A tryptophan on one strand of the target, a DUF3224 domain-containing protein from Undibacterium, offers a broad ring to an approaching binder. The surrounding site includes tyrosines, a histidine and proline-bearing loops. The binder is a 66-residue helical minibinder. All structures and binding changes here are computed, and none is confirmed by measurement.

Target: MSLPQKIVWQFSVASWSETAFHEMPEAGKLSRASIANTFSGALDGLGTLEYLFVYPITPADDVLFSGYERIVGQVGTLQGSFVLKHEGIYSPTTGVSGSLTIVANSGTGDFSGIRGQGNIIAKAGEHGGSYTLQIENQV

Starting binder: SREELIEYLKELLELAKEYREKMKEAIEKMENGEGDLEEVANDFEFYLHEYEIVMYFIRLVLKELQ

Backbone model:
């Protein structure tokens, strides 16, 4: 059994704990968050995510985020784990838009050797959104 | 422009109002024992987080208007 070339699934934020670690008036806020996600759809499972945030100093700019998420879960009968790198933006009016990259050599179990990239999208004010991954051939 | 900043401030205030109402709904569920307590508390924390981001941007807009 092999992974589909494209998988789309939903996430729901189970918890979010954010703490500023540096602030100064002319440079804005830096913060970090620990986030737990639950997944359903093409992938069922859990995500453990740590974000770093750069808050803007002007209202026209977005919040920037980057981080890593370990996903432990199941696609069909395939089970295992892998790590996603996240990079993106958050706007209070348009929500989350970001890119996802599977960290090379991070896969375990049935996900050993997994590679690919995709995106994360969520509307502002919603507890969740969707992940899309395009799985690459790494045989 | 100043006009665009004022319009953005209005949008941000409407978002803050919506998130406050969501937090009130979560409090009412806690008071009434409705739903799973862990889920209701997580809803409250999520909307509180969204509210704090909106406040951050409101402060940026106000600073820019000065």
């Amino acid at each position: 059994m092999s992974l589909p070339q494209k998988i789309v699934w939903q996430f729901s934020v189970a918890s979010w704990s954010e703490t500023a670690f540096h602030e100064m008036p002319e440079a804005g806020k830096l913060s970090r968050a620990s986030i737990a996600n639950t997944f359903s759809g093409a992938l069922d499972g859990l995500g453990t995510l740590e974000y770093l945030f750069v808050y803007p100093i002007t209202p026209a700019d977005d919040v920037l985020f980057s981080g890593y998420e370990r996903i432990v879960g199941q696609v069909g009968t395939l089970q295992g784990s892998f790590v996603l790198k996240h990079e993106g933006i958050y706007s209070p009016t348009t929500g989350v838009s970001g890119s996802l990259t599977i960290v090379a050599n991070s896969g375990t179990g049935d996900f050993s050797g997994i590679r690919g990239q995709g995106n994360i999208i969520a509307k502002a004010g919603e507890h969740g959104g969707s992940y899309t991954l395009q799985i690459e051939n790494q045989v | 422009s100043r006009e665009e900043l004022i319009e953005y401030l209005k949008e941000l205030l409407e978002l803050a109002k919506e998130y406050r109402e969501k937090m009130k709904e979560a409090i009412e569920k806690m008071e009434n024992g409705e739903g799973d307590l862990e889920e209701v508390a997580n809803d409250f924390e999520f909307y509180l987080h969204e509210y704090e981001i909106v406040m951050y941007f409101i402060r940026l807009v106000l600073k820019e208007l000065q």

Each variant makes its swaps in the baseline, the best design so far, and is compared with it.

## Variant 1: positions 12 and 57

Swapping leucine 12 to methionine and phenylalanine 57 to leucine is predicted to destabilize the complex severely. In the baseline, both residues touch the target's Pro92, and Phe57 also meets its Pro56 and Val63. The variant cannot be placed reliably on the target, so neither swap can be singled out.

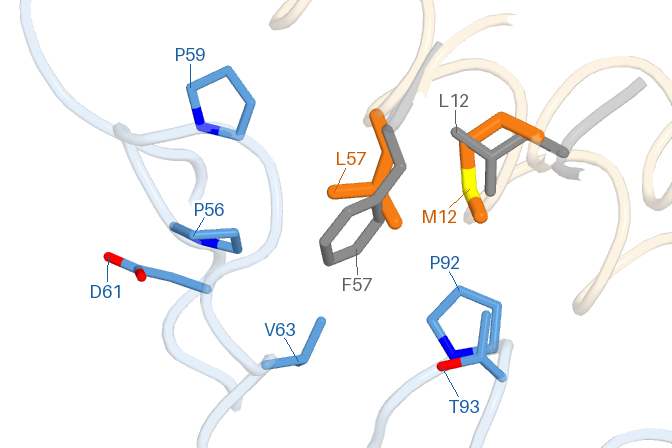
Leucine 12 to methionine and phenylalanine 57 to leucine near the target's Pro56, Val63 and Pro92, with old side chains gray, new ones orange and target residues blue. Throughout, dashed lines are the polar contacts of just the one model drawn; the text follows the consensus of the predictions, so the two can differ.

## Variant 2: positions 8 and 47

With tyrosine 8 to arginine and tyrosine 47 to arginine, the design comes out behind in the prediction. The tyrosines lie against the target's Pro59, Thr93 and His127. The arginines instead hydrogen-bond to its Thr93 and Gly125 backbone, which apparently does not repay the lost ring packing.

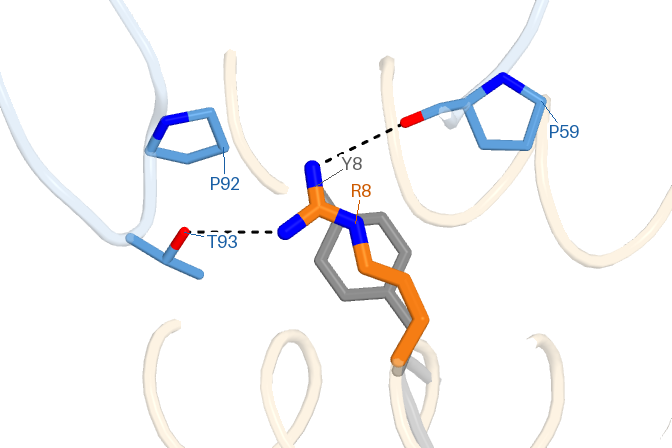
Tyrosine 8 to arginine, with the target's Pro59, Pro92 and Thr93.

## Variant 3: positions 49 and 57

Histidine 49 to isoleucine and phenylalanine 57 to alanine leave predicted binding about level. Ile49 gives up hydrogen bonds to the target's Trp16 and Glu18 but rests against Trp16 and Ser17. Ala57 only grazes the target's Pro92. The contacts do not explain why losing so much packing is tolerated, and the baseline stays.

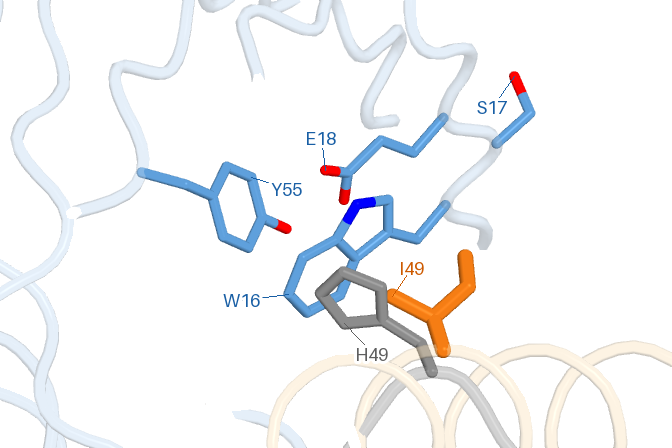
Histidine 49 to isoleucine, with the target's Trp16, Ser17 and Glu18.

## Variant 4: positions 49 and 56

Histidine 49 to threonine with tyrosine 56 to methionine gives a predicted loss. Thr49 hardly reaches the target's Trp16 and Glu18. Tyr56 hydrogen-bonds to the target backbone at Lys29 and Pro56 and packs against both and Tyr55, whereas methionine keeps only Tyr55. Since variant 3 tolerates losing the histidine, position 56 is the likelier cause.

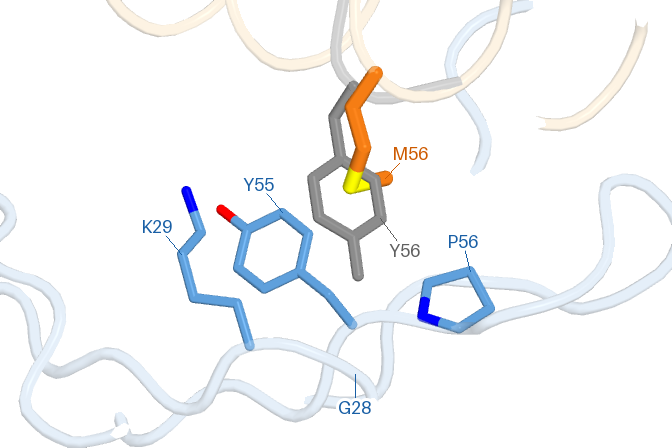
Tyrosine 56 to methionine, with the target's Lys29, Tyr55 and Pro56.

## Variant 5: positions 11 and 49

Glutamate 11 to tyrosine and histidine 49 to tyrosine make little predicted difference. Tyr11 turns a glancing contact with the target's Thr93 into packing and hydrogen-bonds to its Pro92 backbone. Tyr49 covers the target's Trp16, Ser17 and Glu18, bonding to the Glu18 backbone. The binder's Leu15 loses Thr93, however, so some contacts may simply replace others. Neither swap is kept.

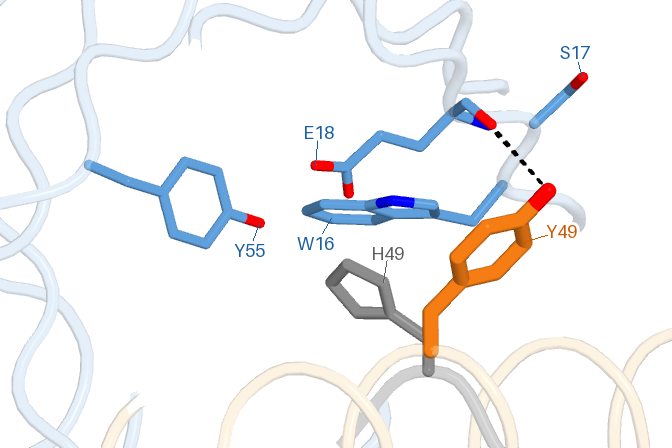
Histidine 49 to tyrosine, with the target's Trp16, Ser17 and Glu18.

## Variant 6: positions 5 and 56

The design with leucine 5 to tryptophan and tyrosine 56 to tryptophan comes out roughly even in the prediction. Trp5 reaches the target's Pro59 and Ala60, while the binder's Tyr8 loses Pro59. Trp56 lies against the target's Gly28, Lys29 and Tyr55 and retains the bond to its Pro56 backbone. A ring with a hydrogen-bond donor seems to suit this spot, but the baseline is unchanged.

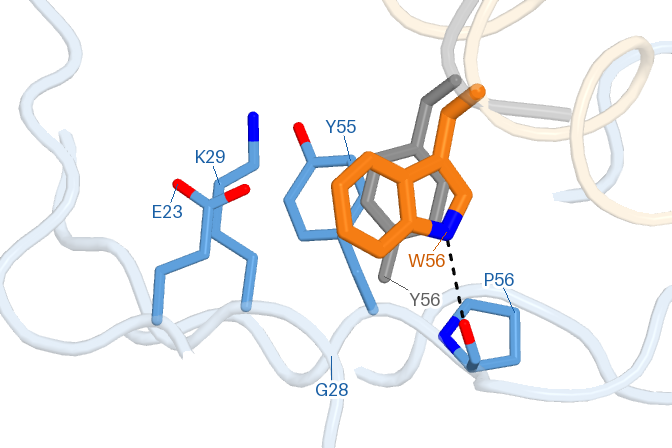
Tyrosine 56 to tryptophan, with the target's Gly28, Lys29, Tyr55 and Pro56.

## Variant 7: positions 46 and 60

Phenylalanine 46 to tryptophan and leucine 60 to glycine are predicted to destabilize the complex. Trp46 extends to the target's Val13 and Trp16 and hydrogen-bonds to its His127 and Gly125 backbone. Gly60, though, abandons nearly all of the leucine's contact with the target loop from Pro56 to Pro59. That loss, along with glycine's poor fit in helices, may outweigh the additions.

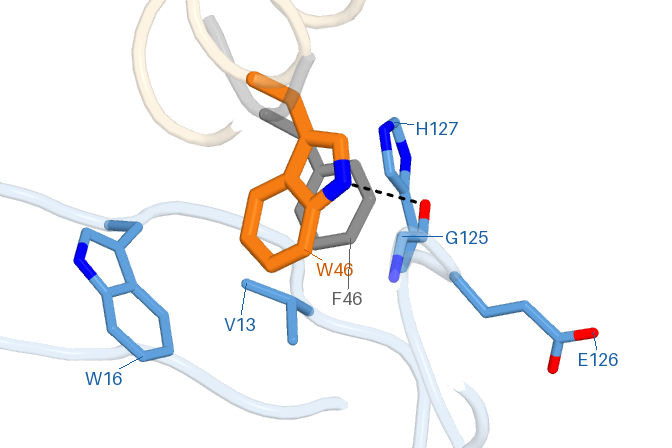
Phenylalanine 46 to tryptophan, with the target's Val13, Trp16, Gly125 and His127.

## Variant 8: positions 46 and 61

A predicted loss follows phenylalanine 46 to histidine and valine 61 to tyrosine. His46 trades packing on the target's Gly125 and Glu126 for backbone hydrogen bonds, keeping His127. Tyr61 meets the target's Pro59 just as valine does, while the binder's Tyr8, Tyr56 and Leu60 each lose packing. Either the more polar ring or the added bulk could be responsible.

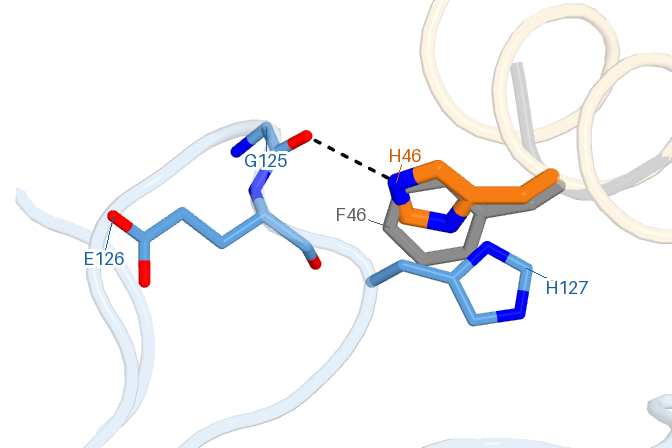
Phenylalanine 46 to histidine, with the target's Gly125, Glu126 and His127.

## Variant 9: positions 57 and 63

Phenylalanine 57 to leucine with lysine 63 to histidine comes out far behind in the prediction. No dependable bound arrangement emerges. The binder's Lys63 only brushes the target's Pro25, so suspicion falls on Leu57, shared with variant 1. Yet variant 3 tolerates alanine there, so leucine's branched shape is a more plausible problem than the missing ring.

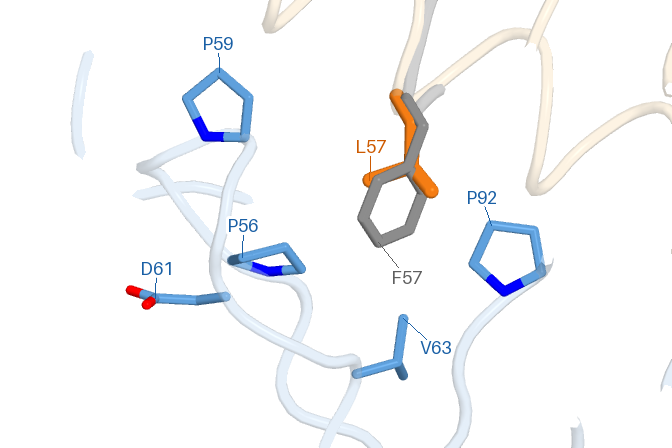
Phenylalanine 57 to leucine, with the target's Pro56, Val63 and Pro92.

## Variant 10: positions 45 and 60

Swapping glutamate 45 to arginine and leucine 60 to phenylalanine brings a predicted loss. Position 45 goes from grazing the target's Trp16 to no lasting contact. Phe60 touches only the target's Ile57, where leucine spans Pro56 to Pro59, suggesting that a flat ring fits this loop poorly.

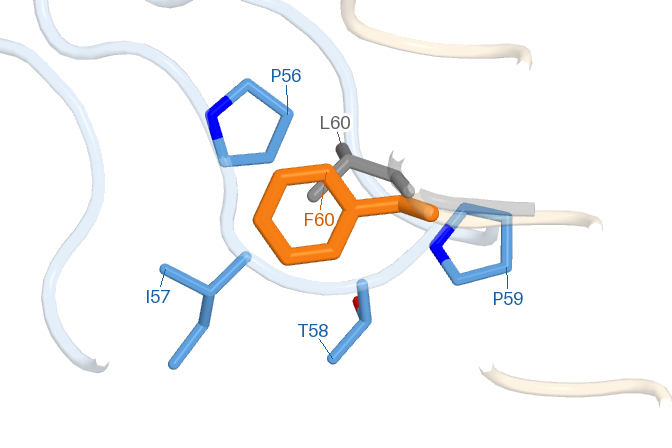
Leucine 60 to phenylalanine, with the target loop from Pro56 to Pro59.

## Variant 11: positions 19 and 60

Tyrosine 19 to glutamine and leucine 60 to proline produce a large predicted loss. The model finds no trustworthy placement. The swaps remove a ring that packs and hydrogen-bonds at the target's Gly125, and the leucine covering its Pro56 to Pro59 loop. Proline may also disrupt the binder's second helix.

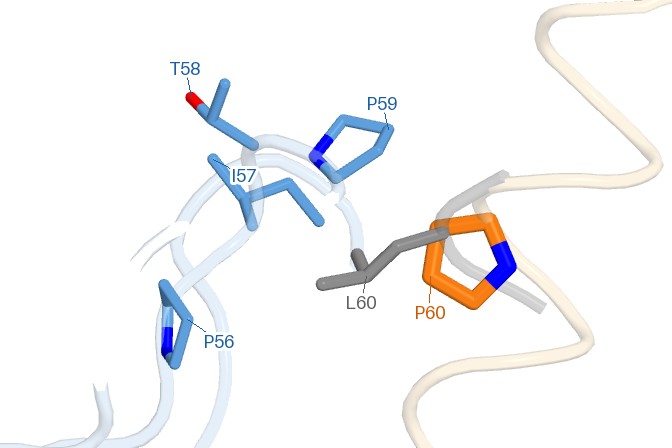
Leucine 60 to proline, with the target loop from Pro56 to Pro59.

## Variant 12: positions 49 and 57

Histidine 49 to alanine and phenylalanine 57 to tyrosine are predicted to stabilize the complex. Ala49 retains just a light touch on the target's Trp16. Tyr57 keeps the phenylalanine's packing on the target's Pro56, Val63 and Pro92, adds Pro59, and hydrogen-bonds to the backbone of Asp61 and Val63. Its hydroxyl thus finds partners without sacrificing ring contact, a likely but unisolated source of the gain. Both swaps enter the baseline.

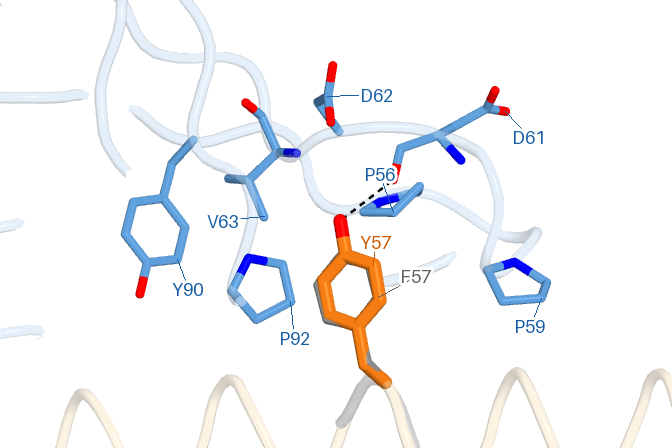
Phenylalanine 57 to tyrosine, with the target's Pro56, Pro59, Asp61, Val63 and Pro92.

## Variant 13: positions 12 and 60

Against the new baseline, leucine 12 to isoleucine with leucine 60 to histidine comes out behind in the prediction. Ile12 leaves the target's Pro92 and only skims Thr93. His60, like Phe60 earlier, holds just the target's Ile57. Both swaps thin the packing against proline-bearing loops, which probably accounts for the result.

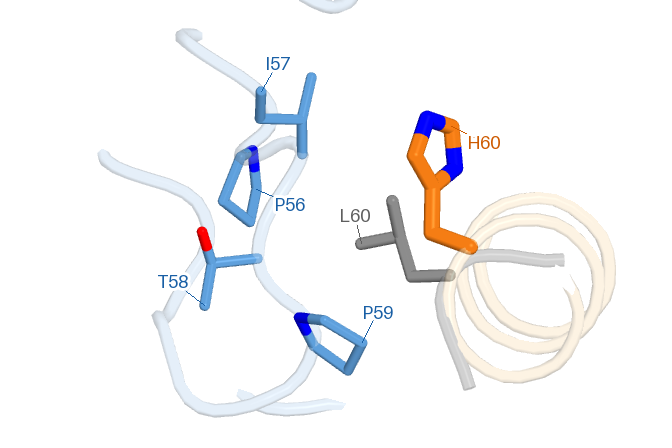
Leucine 60 to histidine, with the target loop from Pro56 to Pro59.

## Variant 14: positions 18 and 50

Glutamate 18 to phenylalanine and glutamate 50 to phenylalanine give a predicted gain. The binder's Glu18 has no lasting contact, whereas Phe18 lies on the target's Gly125. Phe50 exchanges a hydrogen bond to the target's Tyr90 for packing against both Tyr90 and Trp16. These surfaces plausibly prefer rings to carboxylates, which are costly to shield from water. The swaps share the credit and are carried forward.

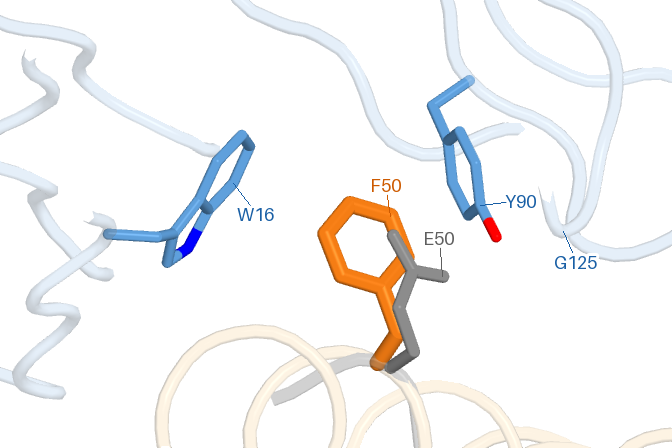
Glutamate 50 to phenylalanine, with the target's Trp16 and Tyr90.

## Variant 15: positions 15 and 46

Leucine 15 to valine and phenylalanine 46 to tyrosine are predicted to destabilize the complex. The shorter Val15 scarcely reaches the target's Pro92 and Thr93, both covered by leucine. Tyr46 preserves the baseline's packing on the target's Val13, Trp16 and His127 and adds a bond to the Glu126 backbone, so the visible cost lies at position 15.

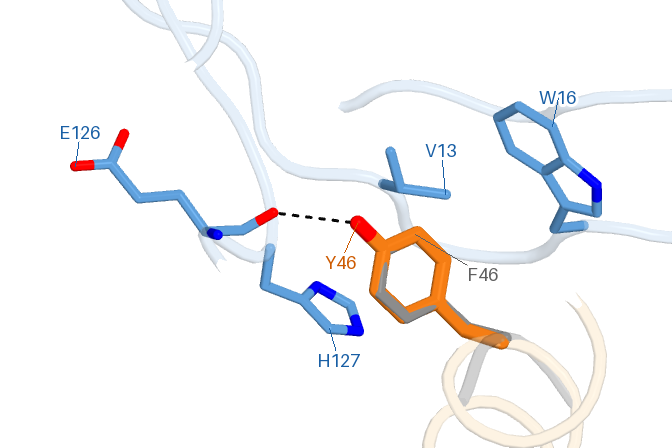
Phenylalanine 46 to tyrosine, with the target's Val13, Trp16, Glu126 and His127.

## Variant 16: positions 44 and 45

With phenylalanine 44 to proline and glutamate 45 to aspartate, the design falls behind in the prediction. Position 44 makes no lasting target contact in either form, and position 45 at most brushes the target's Trp16 and Ser17. The contacts explain little, but proline and aspartate may weaken the binder's helix.

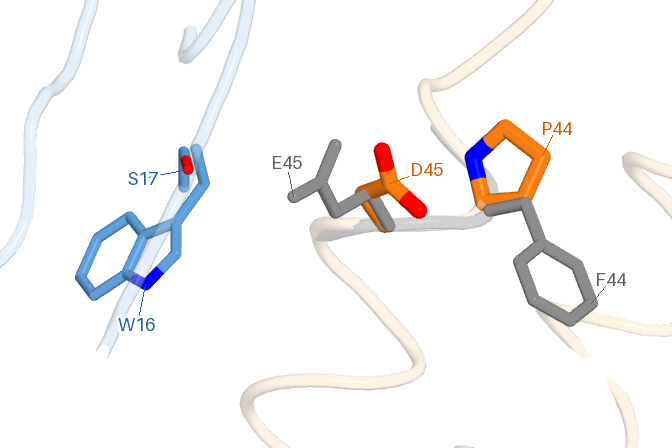
Phenylalanine 44 to proline and glutamate 45 to aspartate, with the target's Trp16 and Ser17.

## Final design and target preferences

Variant 14 is the best overall. It carries Phe18, Ala49, Phe50 and Tyr57, comes out far ahead of the starting binder in the prediction, and has a confidently modelled interface.

Final binder: SREELIEYLKELLELAKFYREKMKEAIEKMENGEGDLEEVANDFEFYLAFYEIVMYYIRLVLKELQ

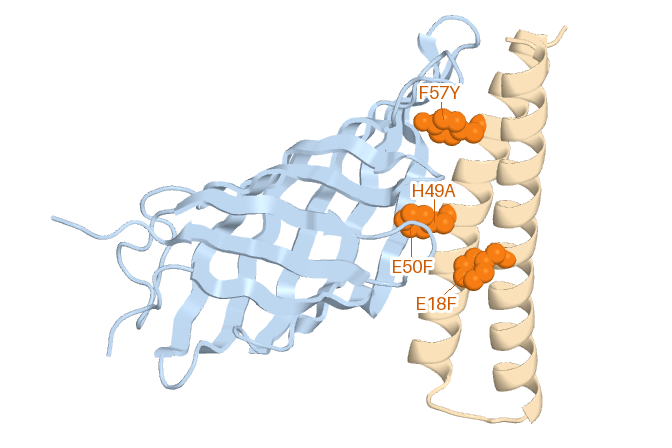
The whole final complex, with the target pale blue, the binder pale orange and side chains that differ from the start as orange spheres.

The predictions favor nonpolar packing, with hydrogen bonds added where that packing survives. Around the target's Trp16, Tyr90 and His127, they favor aromatic rings at binder positions 46, 47 and 50, and its Gly125 takes rings from positions 18 and 19. Binder positions 56 and 57 suit tyrosines that both pack and bond to the target backbone. Leucine is favored at binder position 60 along the target's Pro56 to Pro59 loop, and at 12 and 15 by its Pro92 and Thr93, beside the binder's Tyr8. Binder position 49 appears permissive.

Because swaps come in pairs, the cautions are inferences. The predictions argue against leucine at binder position 57, the tested replacements for Leu60, proline in the second helix, and giving up ring packing for polar contacts.